Substitutions in a minibinder against a Brachymonas lipoprotein

A binder at this site has to cover a mixed surface of loops, short strands and helix, where small residues leave backbone exposed and hydrophobic side chains lie beside charged ones. Any polar group it buries gives up water and needs a partner in return. The target is an ABC-type transport auxiliary lipoprotein family protein from Brachymonas, possibly just one domain of it. All structures and binding effects here come from calculation, not experiment.

Target sequence: MMRLPFLRASRVGLLLAAAALASACSILPEKEPVDTYALPGTLSQRAAGVYSAGISPALRVVRPVAGGAIAGKRIVVMPEPDQLSVYQGAVWSEPAAQLVRDRIVDAFLADGRLPSITTDEGVMAHADLLLSSQLRDFQSVYENGQPVVVVRLDAHLLNASTNRIIASRSFSHRHSVIGKEVPQVVQAFGAATDSVAQDLVDWAVQHAATR

Starting 74-residue minibinder: SFADLVRRYNRNPTVEQSPDGRTATVTLTDDDGNSESRTLTLLRRRLSSNGDSWYYRLRDADGETFLAVVPADQ

Folding the sequences together gives this model.
Amino acid sequence: MMRLPFLRASRVGLLLAAAALASACSILPEKEPVDTYALPGTLSQRAAGVYSAGISPALRVVRPVAGGAIAGKRIVVMPEPDQLSVYQGAVWSEPAAQLVRDRIVDAFLADGRLPSITTDEGVMAHADLLLSSQLRDFQSVYENGQPVVVVRLDAHLLNASTNRIIASRSFSHRHSVIGKEVPQVVQAFGAATDSVAQDLVDWAVQHAATR
Amino acid sequence: SFADLVRRYNRNPTVEQSPDGRTATVTLTDDDGNSESRTLTLLRRRLSSNGDSWYYRLRDADGETFLAVVPADQ
């Protein structure tokens, strides 16, 4: 007859088991943090001096059109030919097209020859010229087991009042990455984008002077 | 013309903005220490993003435009 004392000890065992389970349920894994990157780099200032600046068009820089994998905040990689993937645990601070637009604006401001640079966001100031573009490549690509960053932009300079194309050009820069880690890859994105932006500014200023 | 002056004197401009902000006097100095000044229409003034330089956009009497870049701590 093994009943009554065993039942009371069993209730204490059940309460202790319930307390242990409640403690285990409070230990949940935290989500992995996502590292957020801006484009690094610093555009050179124009040296002291006096420069001919030509006519004074106001330029609006429109955010590039970007589609597919590069349209968002994911940092895109091609680990194999014609295969797109993304770096895990890392994102851009803004959509890639916005980062590129903002770097182009910074390049125009560092250059200084065009007097008024605005964007397609915020103040809707008058513009004489529009810079429209498509961001074609914004990814790292593996070549011989090493990442190389490719940035390609197809740009169009337009008369803002008529929408007539004044000039068009494709800009493409590649920058090798020393290493394979996301911070090193991000440095190469900054360098390649700066090279594209500097070439684009020189091209746009040349065609603005001849309009 | 100011364009001719710029070609002769090429290096270390100084810029003095008028009190009303409508004009600026640009002074250029040659290697011998001779200087020439011209007062131009001031179209815009901007500090560079790194704070190191002033960018002055100027228009001369002929309607030609120029960018003068001057160290900000002068």

At the outset, the binder's fifth strand pairs with target Gly49, Tyr51 and Ala53, its first helix rests on target Val50, and its third and fourth strands reach toward target Leu109 through Pro115.

1. Judged against the starting design, the p.Arg7Glu + p.Leu47Arg + p.Tyr55Phe candidate's predicted hold on the target is firmer. Binder positions 7 and 47 make no lasting contact before or after. In the fourth strand, Tyr55 hydrogen-bonds to target Gln45 and the backbone of target Arg46 and Ala110; Phe gives up those bonds and lies against target Ala110 and Gly112. Binder Arg57 and Thr65 gain bonds to target backbone. A nonpolar ring plausibly suits this patch, though no substitution is isolated. All three carry forward.

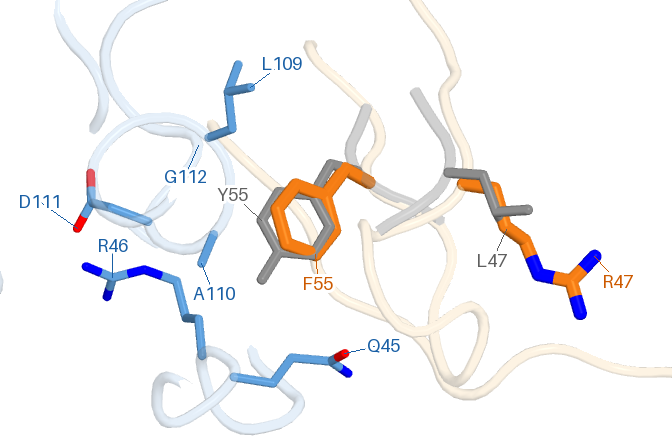
p.Tyr55Phe and p.Leu47Arg with target Gln45, Arg46 and Leu109 to Gly112; in close-ups, old side chains are gray, new ones orange and target residues blue. These views use one predicted model apiece and draw its polar contacts as dashes; some don't hold up in repeat predictions, and the text doesn't count them.

2. p.Asn10Leu + p.Phe55Gly + p.Phe66Ile: a much worse binder by prediction, with no reliable placement on the target. Leu cannot reproduce the hydrogen bond from binder loop residue Asn10 to target Val50 backbone. Gly removes the ring covering target Ala110 and Gly112, and Ile replaces another on target Val50 and Ser52. Any of these could matter. The running best stands.

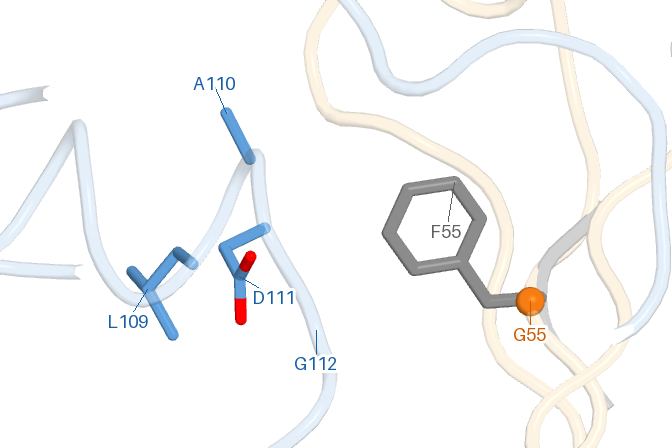
p.Phe55Gly, overlaid on the earlier pose, with target Leu109 to Gly112.

3. When it comes to p.Leu28Arg + p.Thr65Ser, predicted binding gets far worse, and the docking is uncertain. Binder Leu28, in the second strand, only grazes target Val50, but Arg would bring charge beside that nonpolar residue. Binder Thr65 pairs with and lies against target Ala53 and Gly54; Ser has one methyl fewer and favors strands less. Neither is kept.

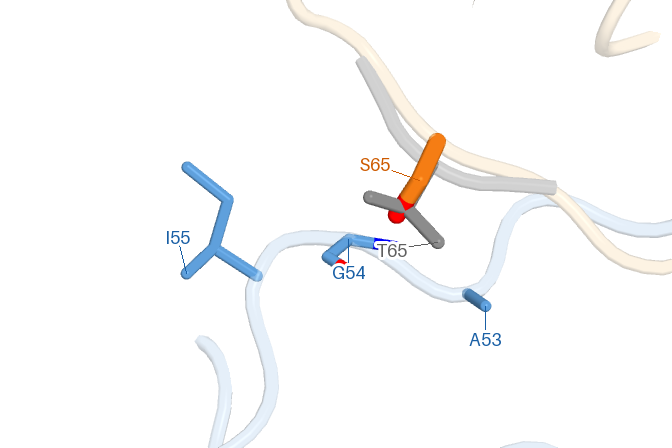
p.Thr65Ser, overlaid on the earlier pose, with target Ala53, Gly54 and Ile55.

4. Against the running best, the p.Arg46Val + p.Phe66Tyr candidate's modelled hold is far looser, and no dependable complex emerges. Val cannot supply the hydrogen bond from binder Arg46, in the third strand, to target Leu109 backbone. Tyr adds a hydroxyl to the ring resting on target Val50 and Ser52, perhaps without a partner. The pair is dropped.

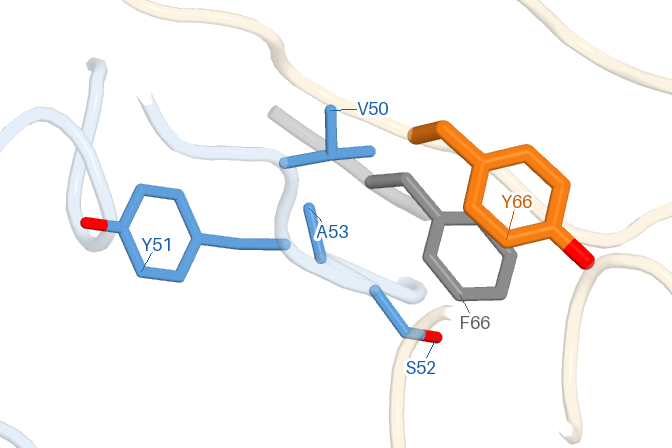
p.Phe66Tyr with target Val50 to Ala53.

5. p.Ser53Ala: a better binder, as computed. In the binder's fourth strand, Ser53 has no persistent target contact, whereas Ala meets target Leu43. A methyl probably suits that leucine better than a hydroxyl does. Binder Ser49 gains a backbone hydrogen bond to target Asp106, and binder Arg46 moves its bond from target Leu109 to Ile117 backbone while resting on Leu109. Some packing by binder Asn10 and Phe55 is lost. This becomes the running best.

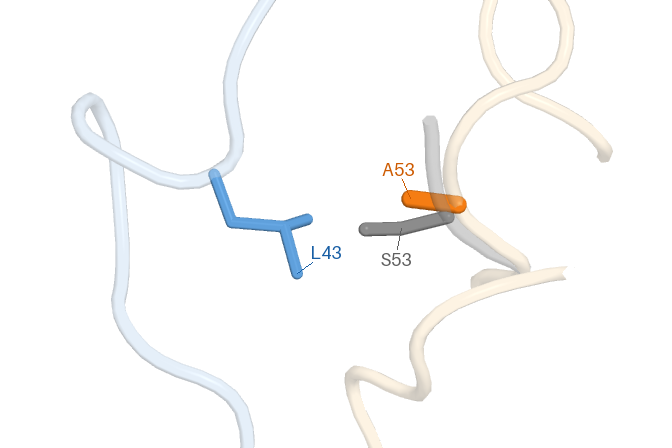
p.Ser53Ala beside target Leu43, with the old binder overlaid on the new pose.

6. With p.Asn10Leu + p.Phe55His + p.Val69Thr, expected binding gets much worse, leaving no trustworthy pose. Binder position 10 again loses the amide that bonds to target Val50. His makes the ring on target Leu109 and Ala110 polar, and Thr adds a hydroxyl where binder Val69 meets target Ala48 and Tyr51. Burying these groups may be costly, but their effects cannot be separated. None carries forward.

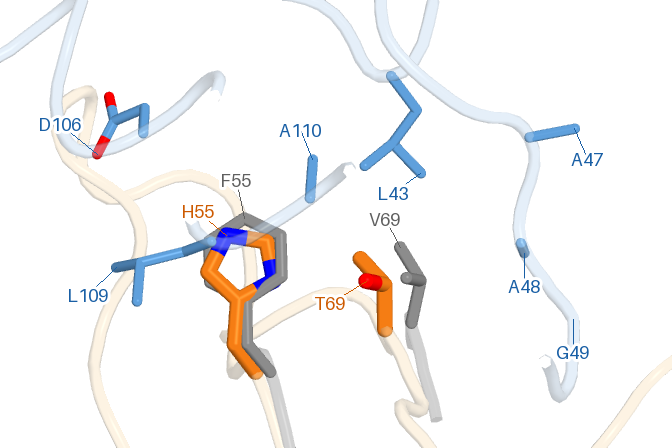
p.Val69Thr and p.Phe55His, overlaid on the earlier pose, with target Leu43, Ala47 to Gly49, Asp106, Leu109 and Ala110.

7. Compared with the running best, the p.Arg44His + p.Phe55Leu + p.Leu67Gln candidate's predicted grip is much looser. His loses binder Arg44's hydrogen bond to target Pro115 backbone. Leu55 still reaches target Leu109 but not Ala110. Gln67 keeps the strand pairing with target Tyr51 but also loses Ala110. Binder Arg57 trades its bonds to target Gly54 and Gly112 for target Ser116. Thinner nonpolar cover over the target helix may contribute. The running best is unchanged.

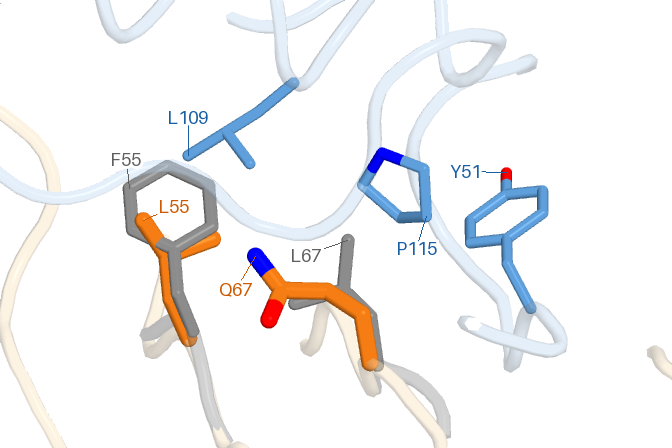
p.Leu67Gln and p.Phe55Leu with target Tyr51, Leu109 and Pro115, the old binder overlaid on the new pose.

8. p.Ala68Leu: a far worse binder in the prediction, with no convincing bound arrangement. Binder Ala68 only brushes target Gly49 and Val50, but it sits between two residues that pair with the target strand. A larger side chain probably crowds that junction, so light contact need not mean spare room. Ala stays.

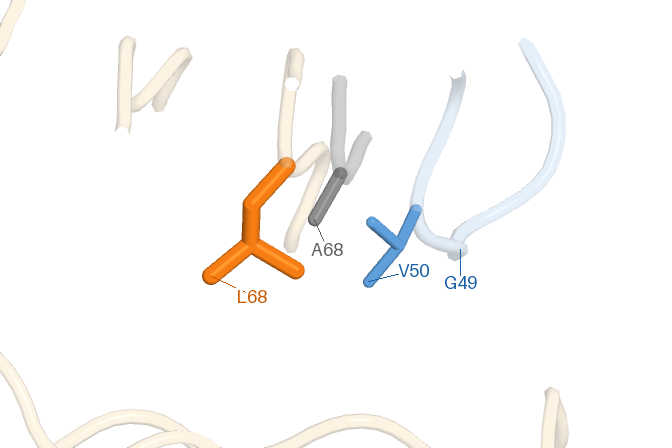
p.Ala68Leu with target Gly49 and Val50.

9. As for p.Pro13Asp, computed binding gets far worse. The binder's loop proline lies on target Ala48 and Gly49, while Asp touches target Val50 instead. Binder Arg44 and Arg57 lose their hydrogen bonds to target backbone, despite added packing by binder Leu28 and Phe66. Swapping a rigid, nonpolar ring for a carboxylate may disturb how the whole binder sits. Pro is retained.

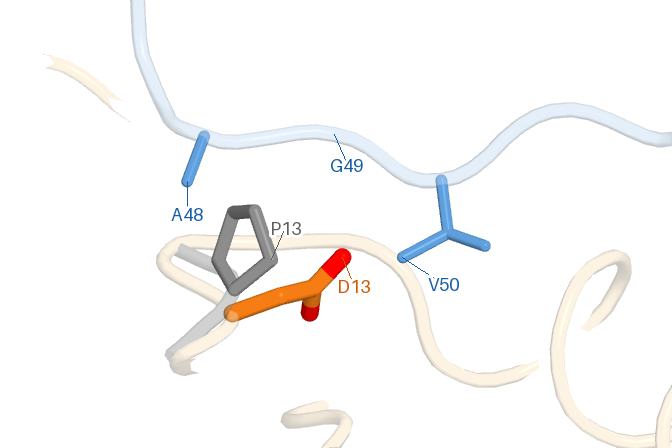
p.Pro13Asp with target Ala48, Gly49 and Val50.

10. Judged against the running best, the p.Leu28Ala + p.Arg46Phe + p.Asp52Thr candidate's expected hold is far looser, and its position is unresolved. Phe might cover target Leu109 but cannot replace binder Arg46's bond to target Ile117 backbone. Thr alters the binder loop residue bonded to target Thr42 backbone. Ala shortens a side chain at the edge of target Val50, possibly loosening the binder's own core. All are discarded.

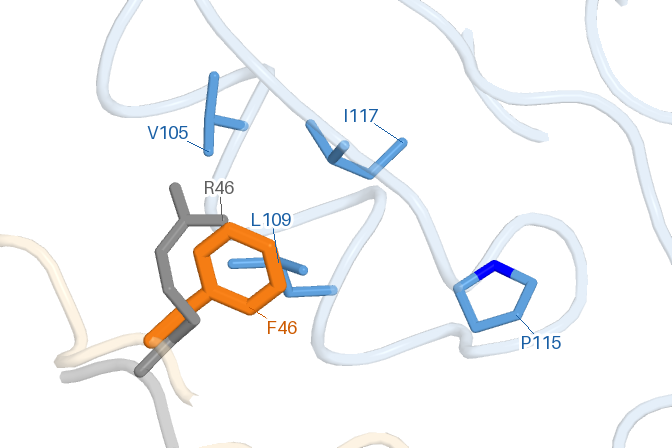
p.Arg46Phe with target Val105, Leu109, Pro115 and Ile117.

11. p.Ser49Glu: a much worse binder, as modelled. Binder loop residue Ser49 touches target Asp102 and hydrogen-bonds to target Asp106 through both backbone and side chain. Glu loses these bonds and puts negative charge near Asp106. Binder Ala53 and Phe55 also come off target Leu43 and Leu109, respectively. The acidic patch appears to favor a small hydrogen-bond donor, with repulsion likely adding to the loss. Ser stays.

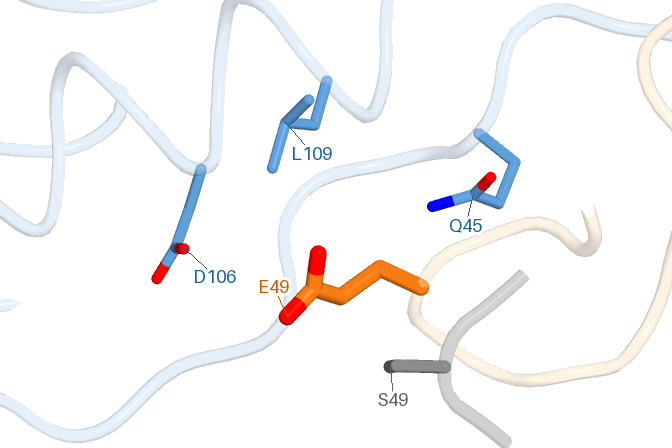
p.Ser49Glu with target Gln45, Asp106 and Leu109, the old binder overlaid on the new pose.

12. When it comes to p.Thr65Val + p.Leu67Val, predicted binding gets better. Both positions in the binder's fifth strand keep their backbone pairing. Val65 adds packing on target Ala53 and Ile55, and Val67 meets target Tyr51 and Gly112 where Leu met Ala110. Binder Val69 now reaches target Ala110, and binder Phe55 reaches target Asp106. Compact, strand-favoring valines may seat the sheet more closely, though their individual shares are unknown. Both join the running best.

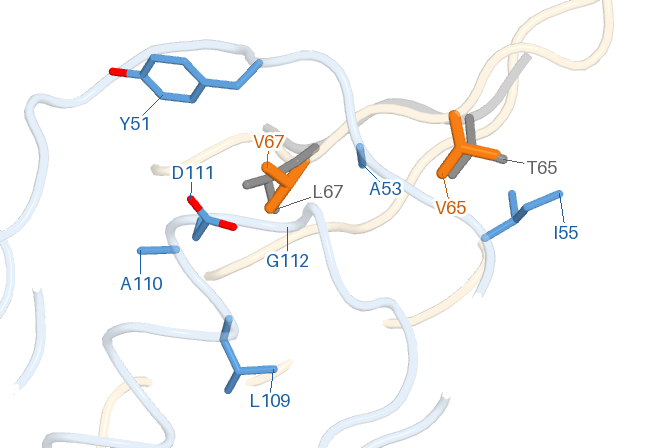
p.Leu67Val and p.Thr65Val with target Tyr51, Ala53, Ile55 and Leu109 to Gly112.

13. Against the running best, the p.Ser48Ala + p.Ala68Gln + p.Pro71Gln candidate's computed hold is much looser. Binder position 48 loses its packing on target Thr42, and position 71 no longer rests on target Leu43 and Ala48. Gln68 bonds to target Ser44 backbone, but the binder shifts, and its Phe2, Val6 and Asn10 lose contacts with target Val50. This fits crowding at position 68 without isolating it. Nothing is kept.

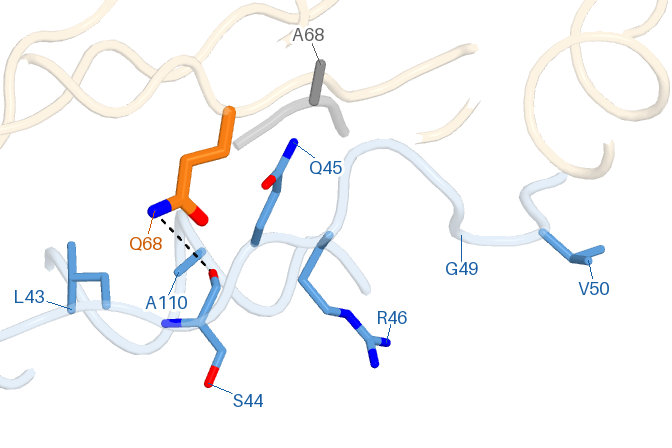
p.Ala68Gln with target Leu43 to Arg46, Gly49, Val50 and Ala110.

14. p.Val6Met + p.Ser49Trp + p.Val67Ile: a far worse binder by calculation. Met6, in the binder's helix, extends from target Val50 to Tyr51. Trp49 lies against target Asp106 without serine's hydrogen bonds. Ile67 keeps its strand pairing but exchanges packing on target Tyr51 for target Arg113. The binder moves, and its Ser48 and Asp52 lose contacts with target Thr42. Added bulk may displace it, and the running best stands.

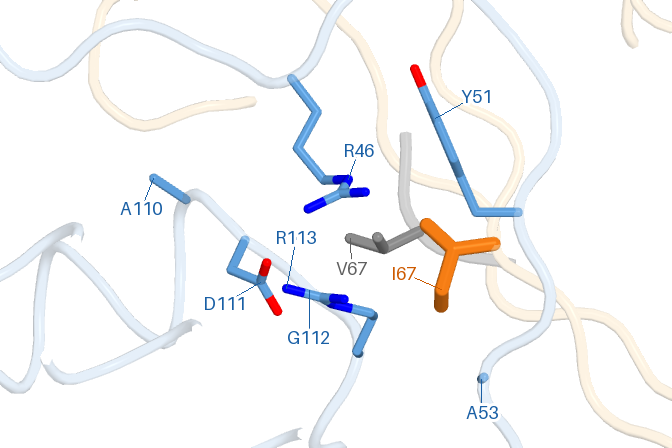
p.Val67Ile with target Arg46, Tyr51, Ala53 and Ala110 to Arg113.

15. With p.Asn10Asp + p.Leu28Trp, modelled binding gets far worse, and no credible docking remains. Binder Asn10 rests on target Val50 and bonds to its backbone. Asp is similar in shape but charged, and lacks the amide donor. Trp greatly enlarges binder position 28 beside the same valine. Either could disrupt this corner, and both are dropped.

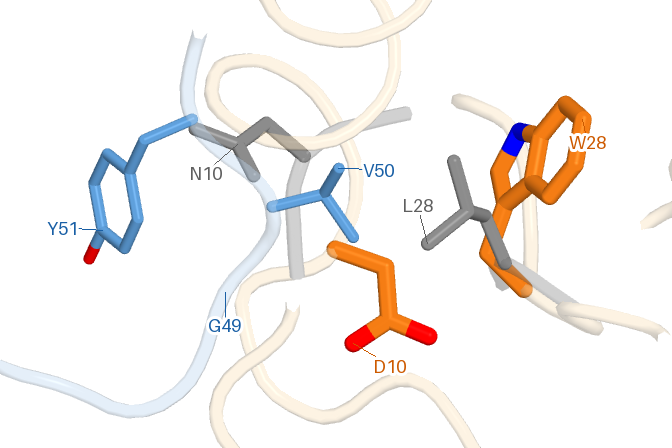
p.Asn10Asp and p.Leu28Trp, overlaid on the earlier pose, with target Gly49, Val50 and Tyr51.

16. Compared with the running best, the p.Asn10Ile + p.Arg46Ile candidate's predicted hold is far looser, with no secure placement. Isoleucine cannot provide the side-chain bonds that binder Asn10 and Arg46 make to the backbone of target Val50 and Ile117, respectively. Nonpolar surface alone seems a poor replacement, though neither position is tested by itself. Both original residues stay.

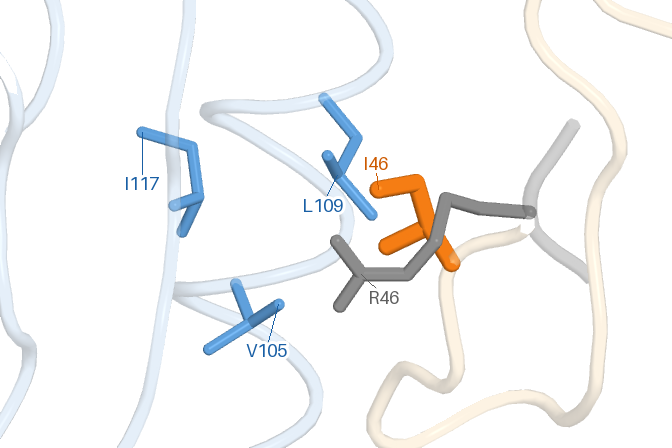
p.Arg46Ile, overlaid on the earlier pose, with target Val105, Leu109 and Ile117.

17. p.Asp52Lys + p.Arg57Lys + p.Ala68Leu: an expected much worse binder, without a well-defined complex. Lys reverses the charge of binder Asp52, which hydrogen-bonds to target Thr42 and Leu43. At binder position 57, Lys keeps the charge but lacks the broad guanidinium bridging target Gly54 and Gly112 backbone. Since p.Ala68Leu alone is heavily disfavored, the lysines cannot be judged here. None is adopted.

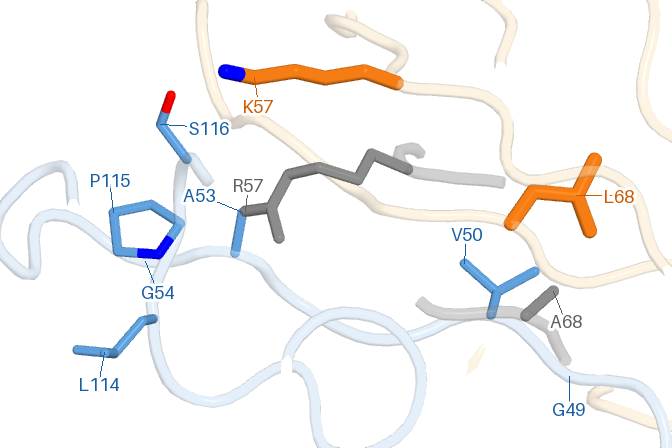
p.Arg57Lys and p.Ala68Leu with target Gly49, Val50, Ala53, Gly54 and Leu114 to Ser116.

The best design overall is candidate 12, carrying p.Arg7Glu + p.Leu47Arg + p.Ser53Ala + p.Tyr55Phe + p.Thr65Val + p.Leu67Val. It is predicted to bind far better than the start, and its interface is modelled with confidence.

Final sequence: SFADLVERYNRNPTVEQSPDGRTATVTLTDDDGNSESRTLTLLRRRRSSNGDAWFYRLRDADGEVFVAVVPADQ

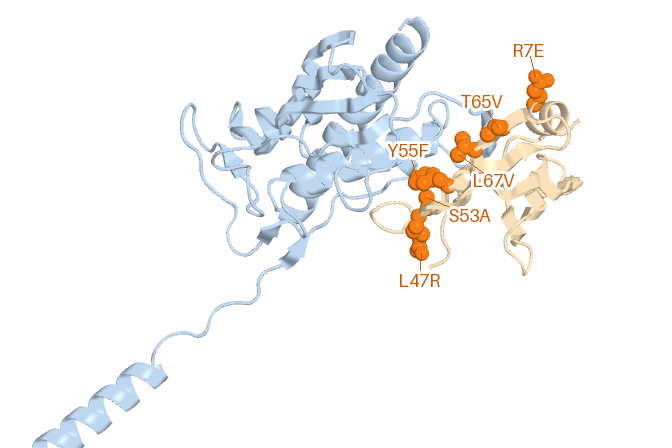
The whole final complex, with the target pale blue, the binder pale orange and side chains differing from the start as orange spheres.

The predictions favor a binder strand paired with target Gly49, Tyr51 and Ala53, with compact valines at binder positions 65, 67 and 69 and a small Ala68. Nonpolar side chains surround it: binder Phe2, Val6 and Phe66 on target Val50, Pro13 on target Ala48 and Gly49, Ala53 and Pro71 on target Leu43, and Phe55 on target Leu109 and Ala110.

They also favor polar groups with specific partners: binder Ser49 at target Asp106, Asp52 at the target Thr42 loop, and Asn10, Arg46 and Arg57 at exposed target backbone. Single substitutions give the clearest support, for binder Pro13, Ser49, Ala53 and Ala68; the other preferences rest on contacts and grouped changes. The predictions argue against negative charge facing target Asp106, bulk beside the paired strand, an acid in place of binder Pro13 and, more tentatively, trading backbone-bonding side chains for purely hydrophobic ones.